Side-chain replacements in a nanobody against an ABM domain-containing protein

The target is an ABM domain-containing protein from Microbacteriaceae.

Target sequence: MTAADQDAEPVVLYAEFTARADSVAVVEGLITDYAQTVRAEPGNVTFDVYRREESPAEFVVFEIYRDRAAFEAHLGAEPGRAFNEVLVQHIEGAGSDLHFLTPVTR

Starting nanobody, numbered sequentially along the chain: EVQLVESGGGLVQPGGSLTLSCAASGFTSAIYELAWYRQAPGKKRELVAGIDNDGDTEYMDSVKGRFTISRDNAKNSVYLQMNSLRAEDTAVYYCAAIFPHLGLSTYWGQGTLVTVSS

A model of the two together, with the target as the first chain:
């Protein structure tokens, strides 16, 4: 498999972050609106947002982008920059933890 | 595929020096910042030093003047020169790639152990 072949593979990942205790509802609203923007990107396949049942301030976001170029375009998009600036005011730490995944099933 | 490969850890005497290296592959054009974190047993992982795309650096207070972070953009690599090492510097050191995604998202390397002991 060449580097060009790997560039054509879907990018699958999940991200985790924790809302500050007084900001869970605010973060839900912010990411609900942002998810609509991400899902409208030509290269986004999936952008699904969850909270852990046992720790409701902990968010998990599952994402799939069509290919590497789509993911890099997502990272460079202006709506994401604006969202990031607001999000960090309401979460623990400076941002999310990022985990890339290899699909096991189709 | 995304990979961060650390090297350079080991056992060193107090007052000694080590150079940690981290080679990044995959999504390297999207990386906002490369950084070194460390985690001692029973402690939270903490930022040691970071360097962004413009070459601007940051350091935790306890390592200023002893550690130097540097970056080779041609090799997509980051280095941590650690001088005047102390027992409290003993930790697993992690290379981290920071992406502008849901805040400043962190992708972690596997870590390299540094032990400072007599």
């Amino acid at each position: 498999m060449t580097a060009a072949d790997q560039d054509a593979e879907p990018v699958v990942l999940y991200a985790e972050f924790t809302a500050r205790a007084d900001s869970v509802a605010v973060v839900e609203g912010l990411i609900t609106d942002y998810a609509q923007t991400v899902r409208a990107e030509p290269g986004n396949v999936t952008f699904d947002v969850y909270r852990r049942e046992e720790s409701p301030a902990e968010f998990v976001v599952f994402e799939i982008y069509r290919d590497r170029a789509a993911f890099e375009a997502h990272l460079g998009a202006e709506p994401g920059r604006a969202f990031n600036e607001v999000l960090v005011q309401h979460i623990e730490g400076a941002g999310s933890d990022l985990h890339f995944l290899t699909p096991v099933t189709r | 595929e995304v990979q961060l490969v650390e090297s350079g850890g080991g056992l060193v005497q107090p007052g000694g020096s080590l150079t940690l290296s981290c080679a990044a592959s995959g999504f390297t054009s999207a990386i906002y910042e490369l950084a070194w974190y460390r985690q001692a047993p029973g402690k939270k992982r903490e930022l040691v030093a970071g360097i962004d795309n413009d070459g601007d650096t940051e350091y935790m207070d306890s390592v200023k003047g002893r550690f130097t972070i540097s970056r080779d953009n041609a090799k997509n690599s980051v280095y941590l020169q650690m001088n005047s090492l102390r027992a409290e510097d003993t930790a697993v050191y992690y290379c981290a790639a920071i992406f502008p995604h849901l805040g400043l998202s962190t992708y972690w390397g596997q870590g390299t152990l540094v032990t400072v002991s007599s």

Every structure and every effect on binding described here is a computed prediction, not a measurement.

The first mutant carries G103T in the binder's CDR3 loop, and the predicted verdict is detrimental. In the starting design, the backbone of G103 hydrogen-bonds to target N84. With threonine there, the binder can no longer be placed reliably on the target. Glycine fits tight spaces and backbone angles that a branched residue cannot, and the loop may need that freedom. The starting design remains the current lead.

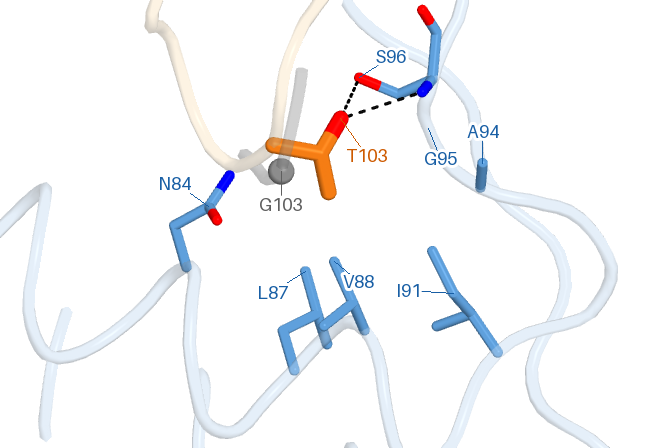
G103T near target N84, A94 and S96, with the old residue in gray, the new side chain in orange and target residues in blue. Here and below, any dashes link polar atoms that lie close in one sampled model; only those that persist from model to model count as bonds in the text.

With P100R, also in CDR3, the binder is predicted to bind the target about as before. The proline hydrogen-bonds to target N84 through its backbone, whereas arginine only grazes target L75 and N84. The new charge finds no partner, and the replacement is not kept.

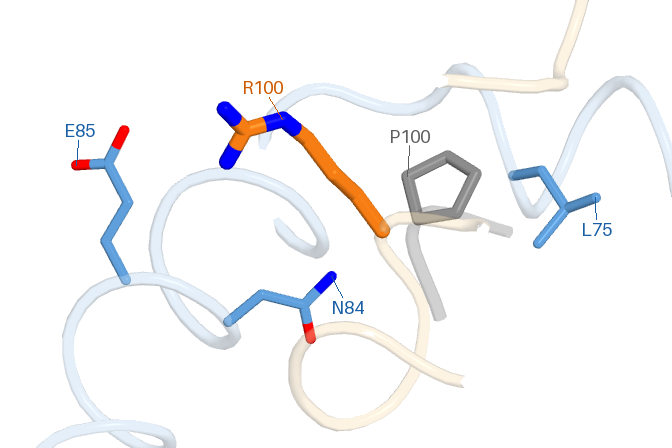
P100R beside target L75, N84 and E85.

The P100N mutant is expected to bind much as the current lead does. Asparagine preserves the backbone hydrogen bond to target N84 and also bonds to it through its side chain. An added hydrogen bond often gains little, because both partners give up bonds to water to form it. Proline stays.

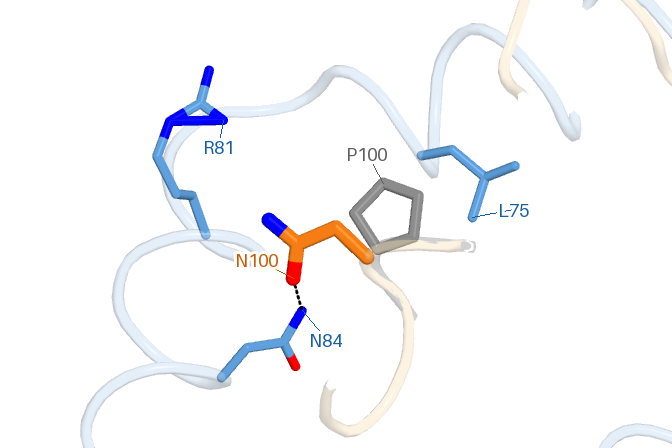
P100N beside target L75, R81 and N84.

F27V, in CDR1, against the current lead is a predicted tie. Binder F27 rests against target V11, R68, F71 and F100. The smaller valine reaches only target F71 and E72, while the backbone of binder G26 gains a hydrogen bond to target R68. That adjustment may offset the lost aromatic packing. The current lead keeps F27.

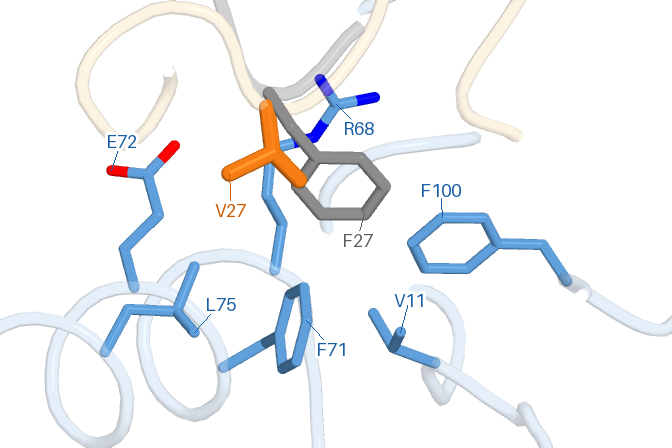
F27V among target V11, R68, F71, E72 and F100.

The binder with P100Q is modelled as a hit comparable to the current lead. Like arginine, glutamine merely brushes target L75 and N84, and binder S105 loses its hydrogen bond to target S96. Position 100 appears tolerant of quite different side chains. The replacement is set aside.

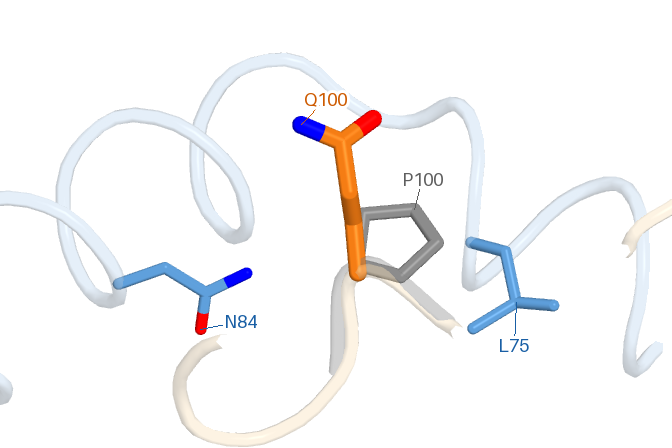
P100Q beside target L75 and N84.

For G103P with S105T, both in CDR3, the computed verdict is detrimental. In the current lead, the G103 backbone bonds to target N84, while S105 hydrogen-bonds to target S96 and lies against target L98. The mutant has no dependable placement, so its contacts are unknown. Proline restricts the backbone and removes its amide hydrogen, which fits a need for glycine at 103, but S105T could also contribute. Neither is kept.

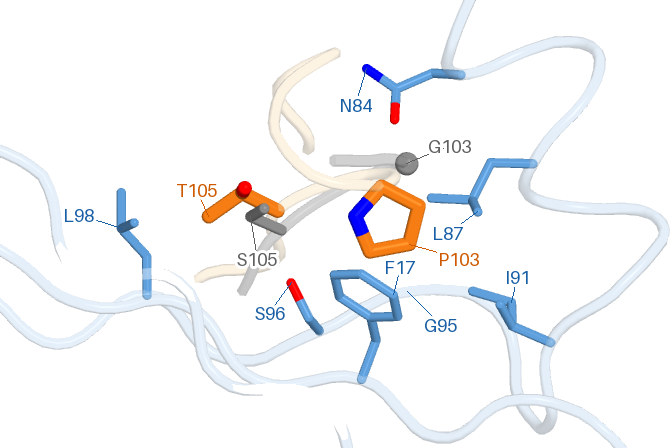
G103P and S105T near target N84, S96 and L98.

With F99L, P100G, L102F and G103P together, the binder is predicted to bind less readily. In the current lead, binder F99 lies against target L98, L102 sits against target V61 and F83, and the backbones of P100, L102 and G103 all bond to target N84. Where the altered CDR3 would sit is uncertain. This mutant again lacks G103, although the loss cannot be assigned to any one replacement. The current lead stands.

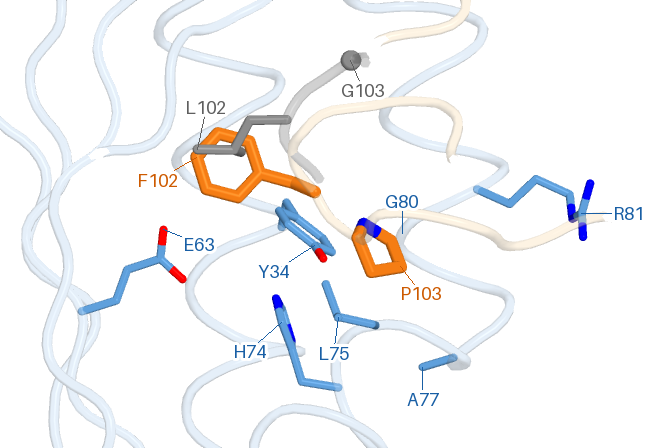
L102F and G103P with target Y34, E63, H74 and L75.

The mutant combining Y32F and P100Q is expected to bind about as well as the current lead. Position 32, in CDR1, makes no lasting contact with the target as either tyrosine or phenylalanine. Binder Q100 this time hydrogen-bonds to target R81 and keeps the backbone bond to target N84. Another polar contact from position 100 thus brings no evident benefit, and the pair is dropped.

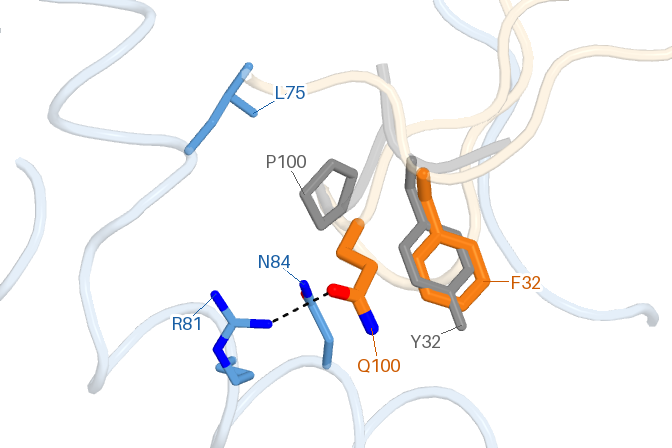
P100Q and Y32F with target L75, R81 and N84.

When H101M with L104I is set against the current lead, the predicted advantage goes to the lead. Binder H101 hydrogen-bonds to target E63 and H74 and presses against target H74 and L75, while L104 pairs its backbone with that of target A94. The mutant yields no trustworthy arrangement of the complex. Methionine cannot reproduce the polar bonds of histidine, a plausible cause, though branching at 104 might also disturb CDR3. Both are discarded.

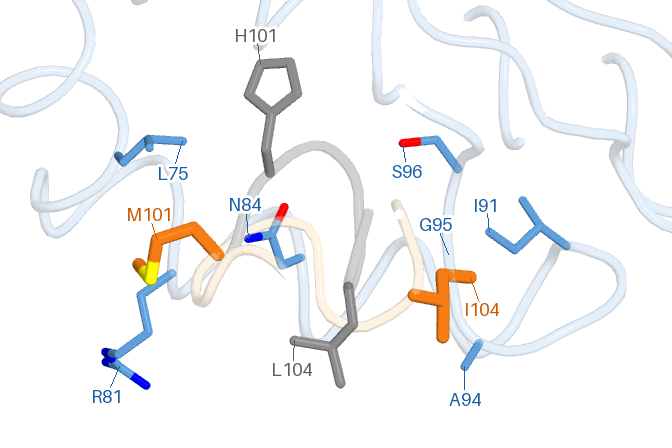
H101M and L104I laid onto the earlier design's pose, near target L75, N84, A94 and S96.

The binder with S29N, G103K, T106I and Y107V is a weaker predicted hit than the current lead. Before the change, binder S29 hydrogen-bonds to target E72, the T106 backbone pairs with target S96 and L98, and Y107 leans on target F100. The mutant's position is too uncertain to show which contacts survive. Loss of G103 is again a suspect, but its effect cannot be separated from the others. None is retained.

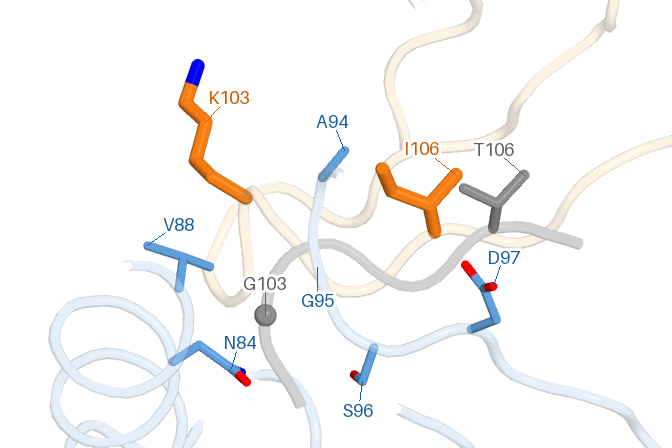
T106I and G103K near target N84, S96 and D97.

For T28Y in CDR1 with T106R in CDR3, the predicted verdict is strongly beneficial. Binder T28 has no stable contact, but tyrosine spreads over target V11, R68, F71, E72 and F100, taking over much of the surface that binder F27 covered. R106 keeps the backbone pairing with target S96 and L98 and adds a salt bridge to target D97. Binder W108, in the framework, also gains a hydrogen bond to D97, and binder H101 settles against target E63.

Both replacements make chemical sense: one puts a broad ring on a partly hydrophobic patch, and the other puts a positive charge beside an acid. Their shares of the gain are unknown. This mutant becomes the current lead.

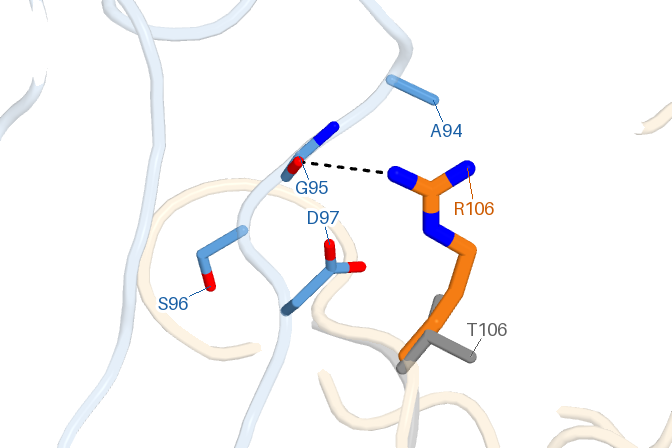
T106R beside target A94, G95, S96 and D97.

With L102D and S105T, the binder is predicted to bind far less readily. In the current lead, L102 nestles against the hydrophobic target residues V61 and F83, and S105 bonds to target S96 and touches target L98. No reliable complex emerges for the mutant. Burying a carboxylate among nonpolar groups is costly and is a likely explanation, although S105T has now appeared in two unfavorable pairs and may share the blame. Neither is carried forward.

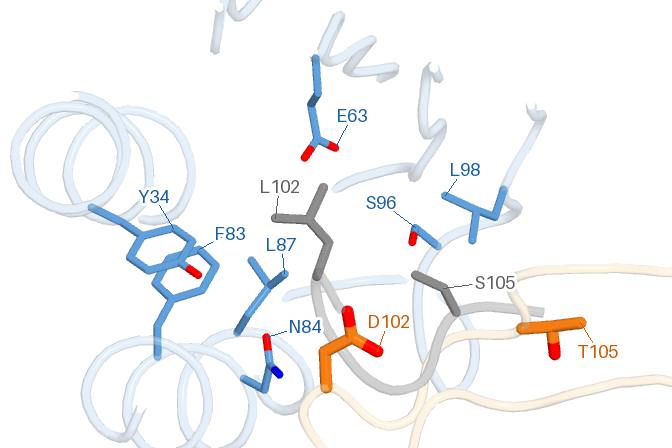
L102D and S105T laid onto the earlier design's pose, near target F83, L87, S96 and L98.

The G26Y mutant is expected to bind more avidly than the current lead. Glycine at this CDR1 position makes no persistent contact, whereas tyrosine lies along target R68 and hydrogen-bonds to target E72. Binder S29 also gains hydrogen bonds to E72, and binder H101 meets target L98. These additions apparently outweigh the loss of Y28's contact with target R68 and of R106's salt bridge to target D97. G26Y joins the current lead.

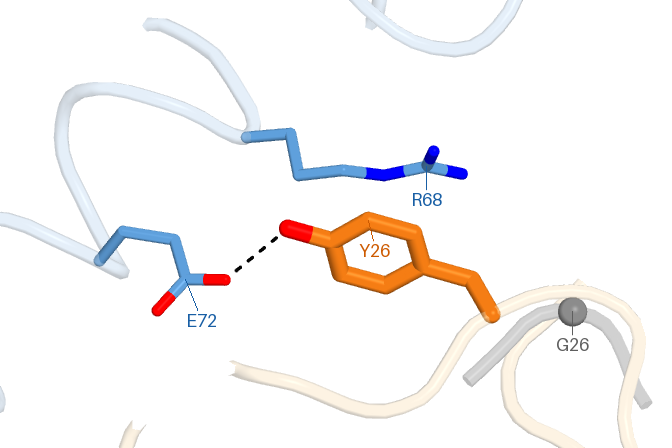
G26Y beside target R68 and E72.

Y28A with Y107I against the current lead gives a large predicted advantage to the lead. Binder Y28 covers target F71, E72, L75 and F100, and alanine holds on to none of them. Nearby hydrogen bonds also vanish: those from binder Y26 and the S29 backbone to target E72, and from the binder E1 backbone to target Q6. Isoleucine at 107 still touches target F100 and adds target L98. The contacts therefore point to Y28A, though it is not tested alone. Both replacements are rejected.

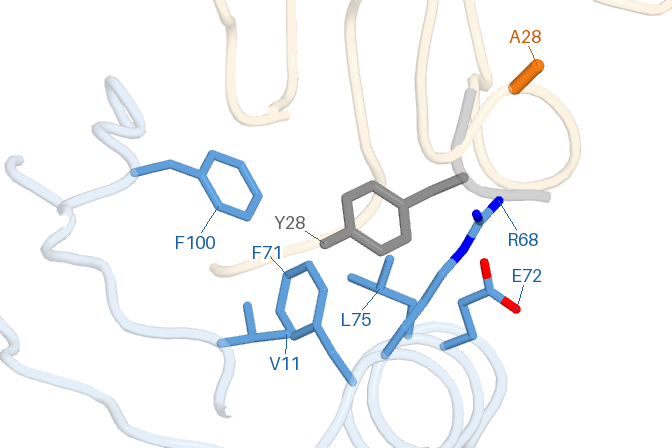
Y28A with target F71, E72, L75 and F100.

The binder with S29K, P100R, H101Y and Y107W is modelled as a stronger hit than the current lead. Y101 keeps histidine's hydrogen bonds to target E63 and H74 and its packing against target L75 and L98, though not the backbone bond to target S96. Tyrosine, like histidine, offers a ring with a polar group, which seems to suit this mixed site. W107 presents a larger ring to target F100, and R100 only skims target N84. K29 keeps a backbone bond to target E72 and lies against that residue in place of serine's side-chain bond.

Elsewhere, binder L102 shifts from target V61 and F83 to target L87, and binder Y28 leaves target L75. No single contact accounts for the gain, and all four replacements enter the current lead.

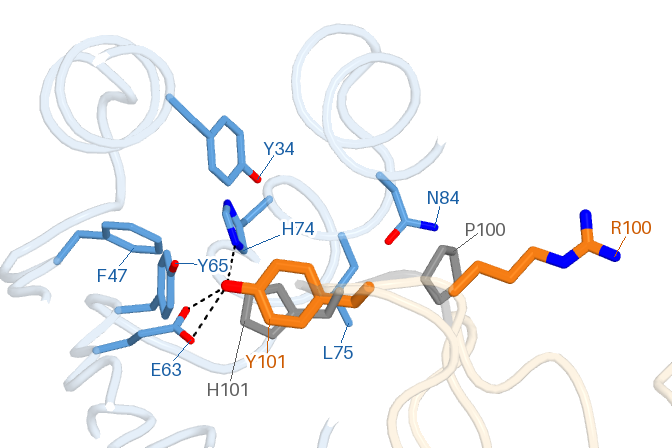
H101Y and P100R with target E63, H74, L75 and N84.

For the reversion K29S, the computed verdict is strongly detrimental. Serine regains its side-chain hydrogen bond to target E72 in place of lysine's packing, and binder L102 recovers contact with target F83. These contacts do not explain so large a loss. Attraction between lysine and the acidic E72 may matter, although no salt bridge is modelled. The reversion does isolate K29 as important in this background, and it stays.

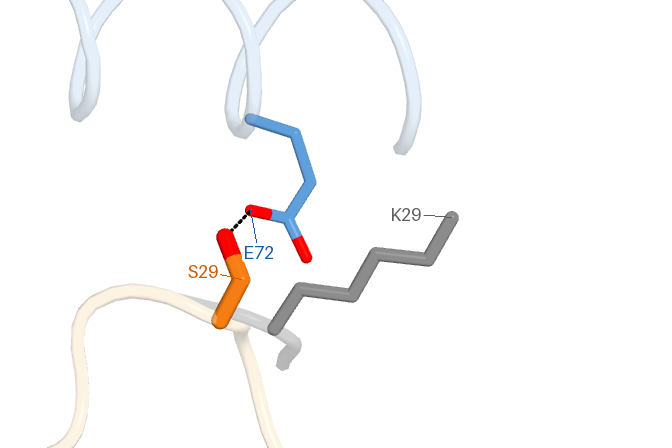
K29S beside target E72.

With Y26A, the binder is predicted to bind more readily. Alanine gives up tyrosine's hydrogen bond to target E72 but still touches target R68, and the backbone of binder E1 gains a hydrogen bond to R68. Tyrosine improved on glycine earlier, and alanine improves on tyrosine in this later background. Perhaps contact with R68 or a less flexible backbone is what helps, and the ring is unnecessary. The replacement is kept.

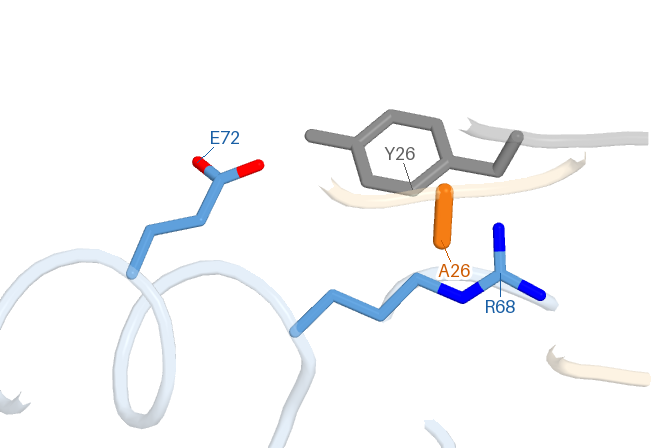
Y26A beside target R68 and E72.

This mutant is the best design overall and is predicted to bind far better than the starting nanobody. It carries G26A, T28Y, S29K, P100R, H101Y, T106R and Y107W.

Final sequence: EVQLVESGGGLVQPGGSLTLSCAASAFYKAIYELAWYRQAPGKKRELVAGIDNDGDTEYMDSVKGRFTISRDNAKNSVYLQMNSLRAEDTAVYYCAAIFRYLGLSRWWGQGTLVTVSS

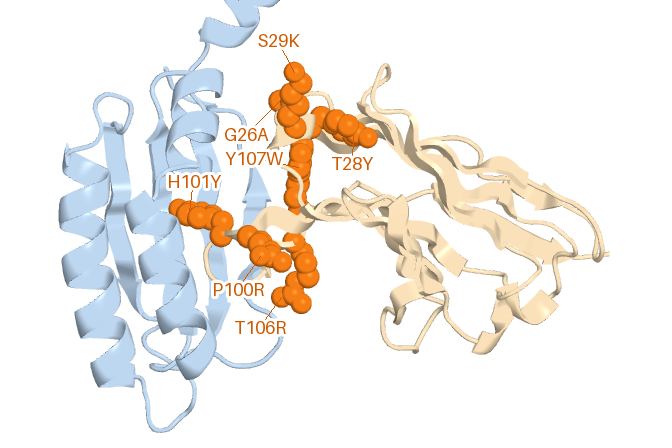
The final complex, with the target in pale blue, the binder in pale orange and the side chains that differ from the start as orange spheres.

The final interface is modelled with confidence. The salt bridge from binder R106 to target D97 is present again, and binder F27 covers target V11, R68, F71, E72 and F100. Neither Y28 nor K29 of the binder shows a steady contact here, despite the large predicted losses in mutants that replace them, so their structural roles remain uncertain.

The predictions favor a binder whose CDR3 backbone pairs with target A94, S96 and L98 through positions 104 and 106 and bonds to target N84 through 102 and 103. On that backbone they favor a hydrogen-bonding ring at 101 for target E63 and H74, leucine at 102, glycine at 103, serine at 105, arginine at 106 for target D97, and an aromatic residue at 107 for target F100. In CDR1 they favor alanine at 26 beside target R68, aromatic coverage of the patch around target F71 from 27 or 28, and lysine at 29. Several of these preferences rest on combined replacements.

Binder position 100 tolerates varied side chains with little predicted reward. The changes to avoid are replacing G103 and returning K29 to serine, and, on the evidence of combined mutants, putting an acid at 102, losing the polar ring at 101, introducing threonine at 105 or removing the ring at 28.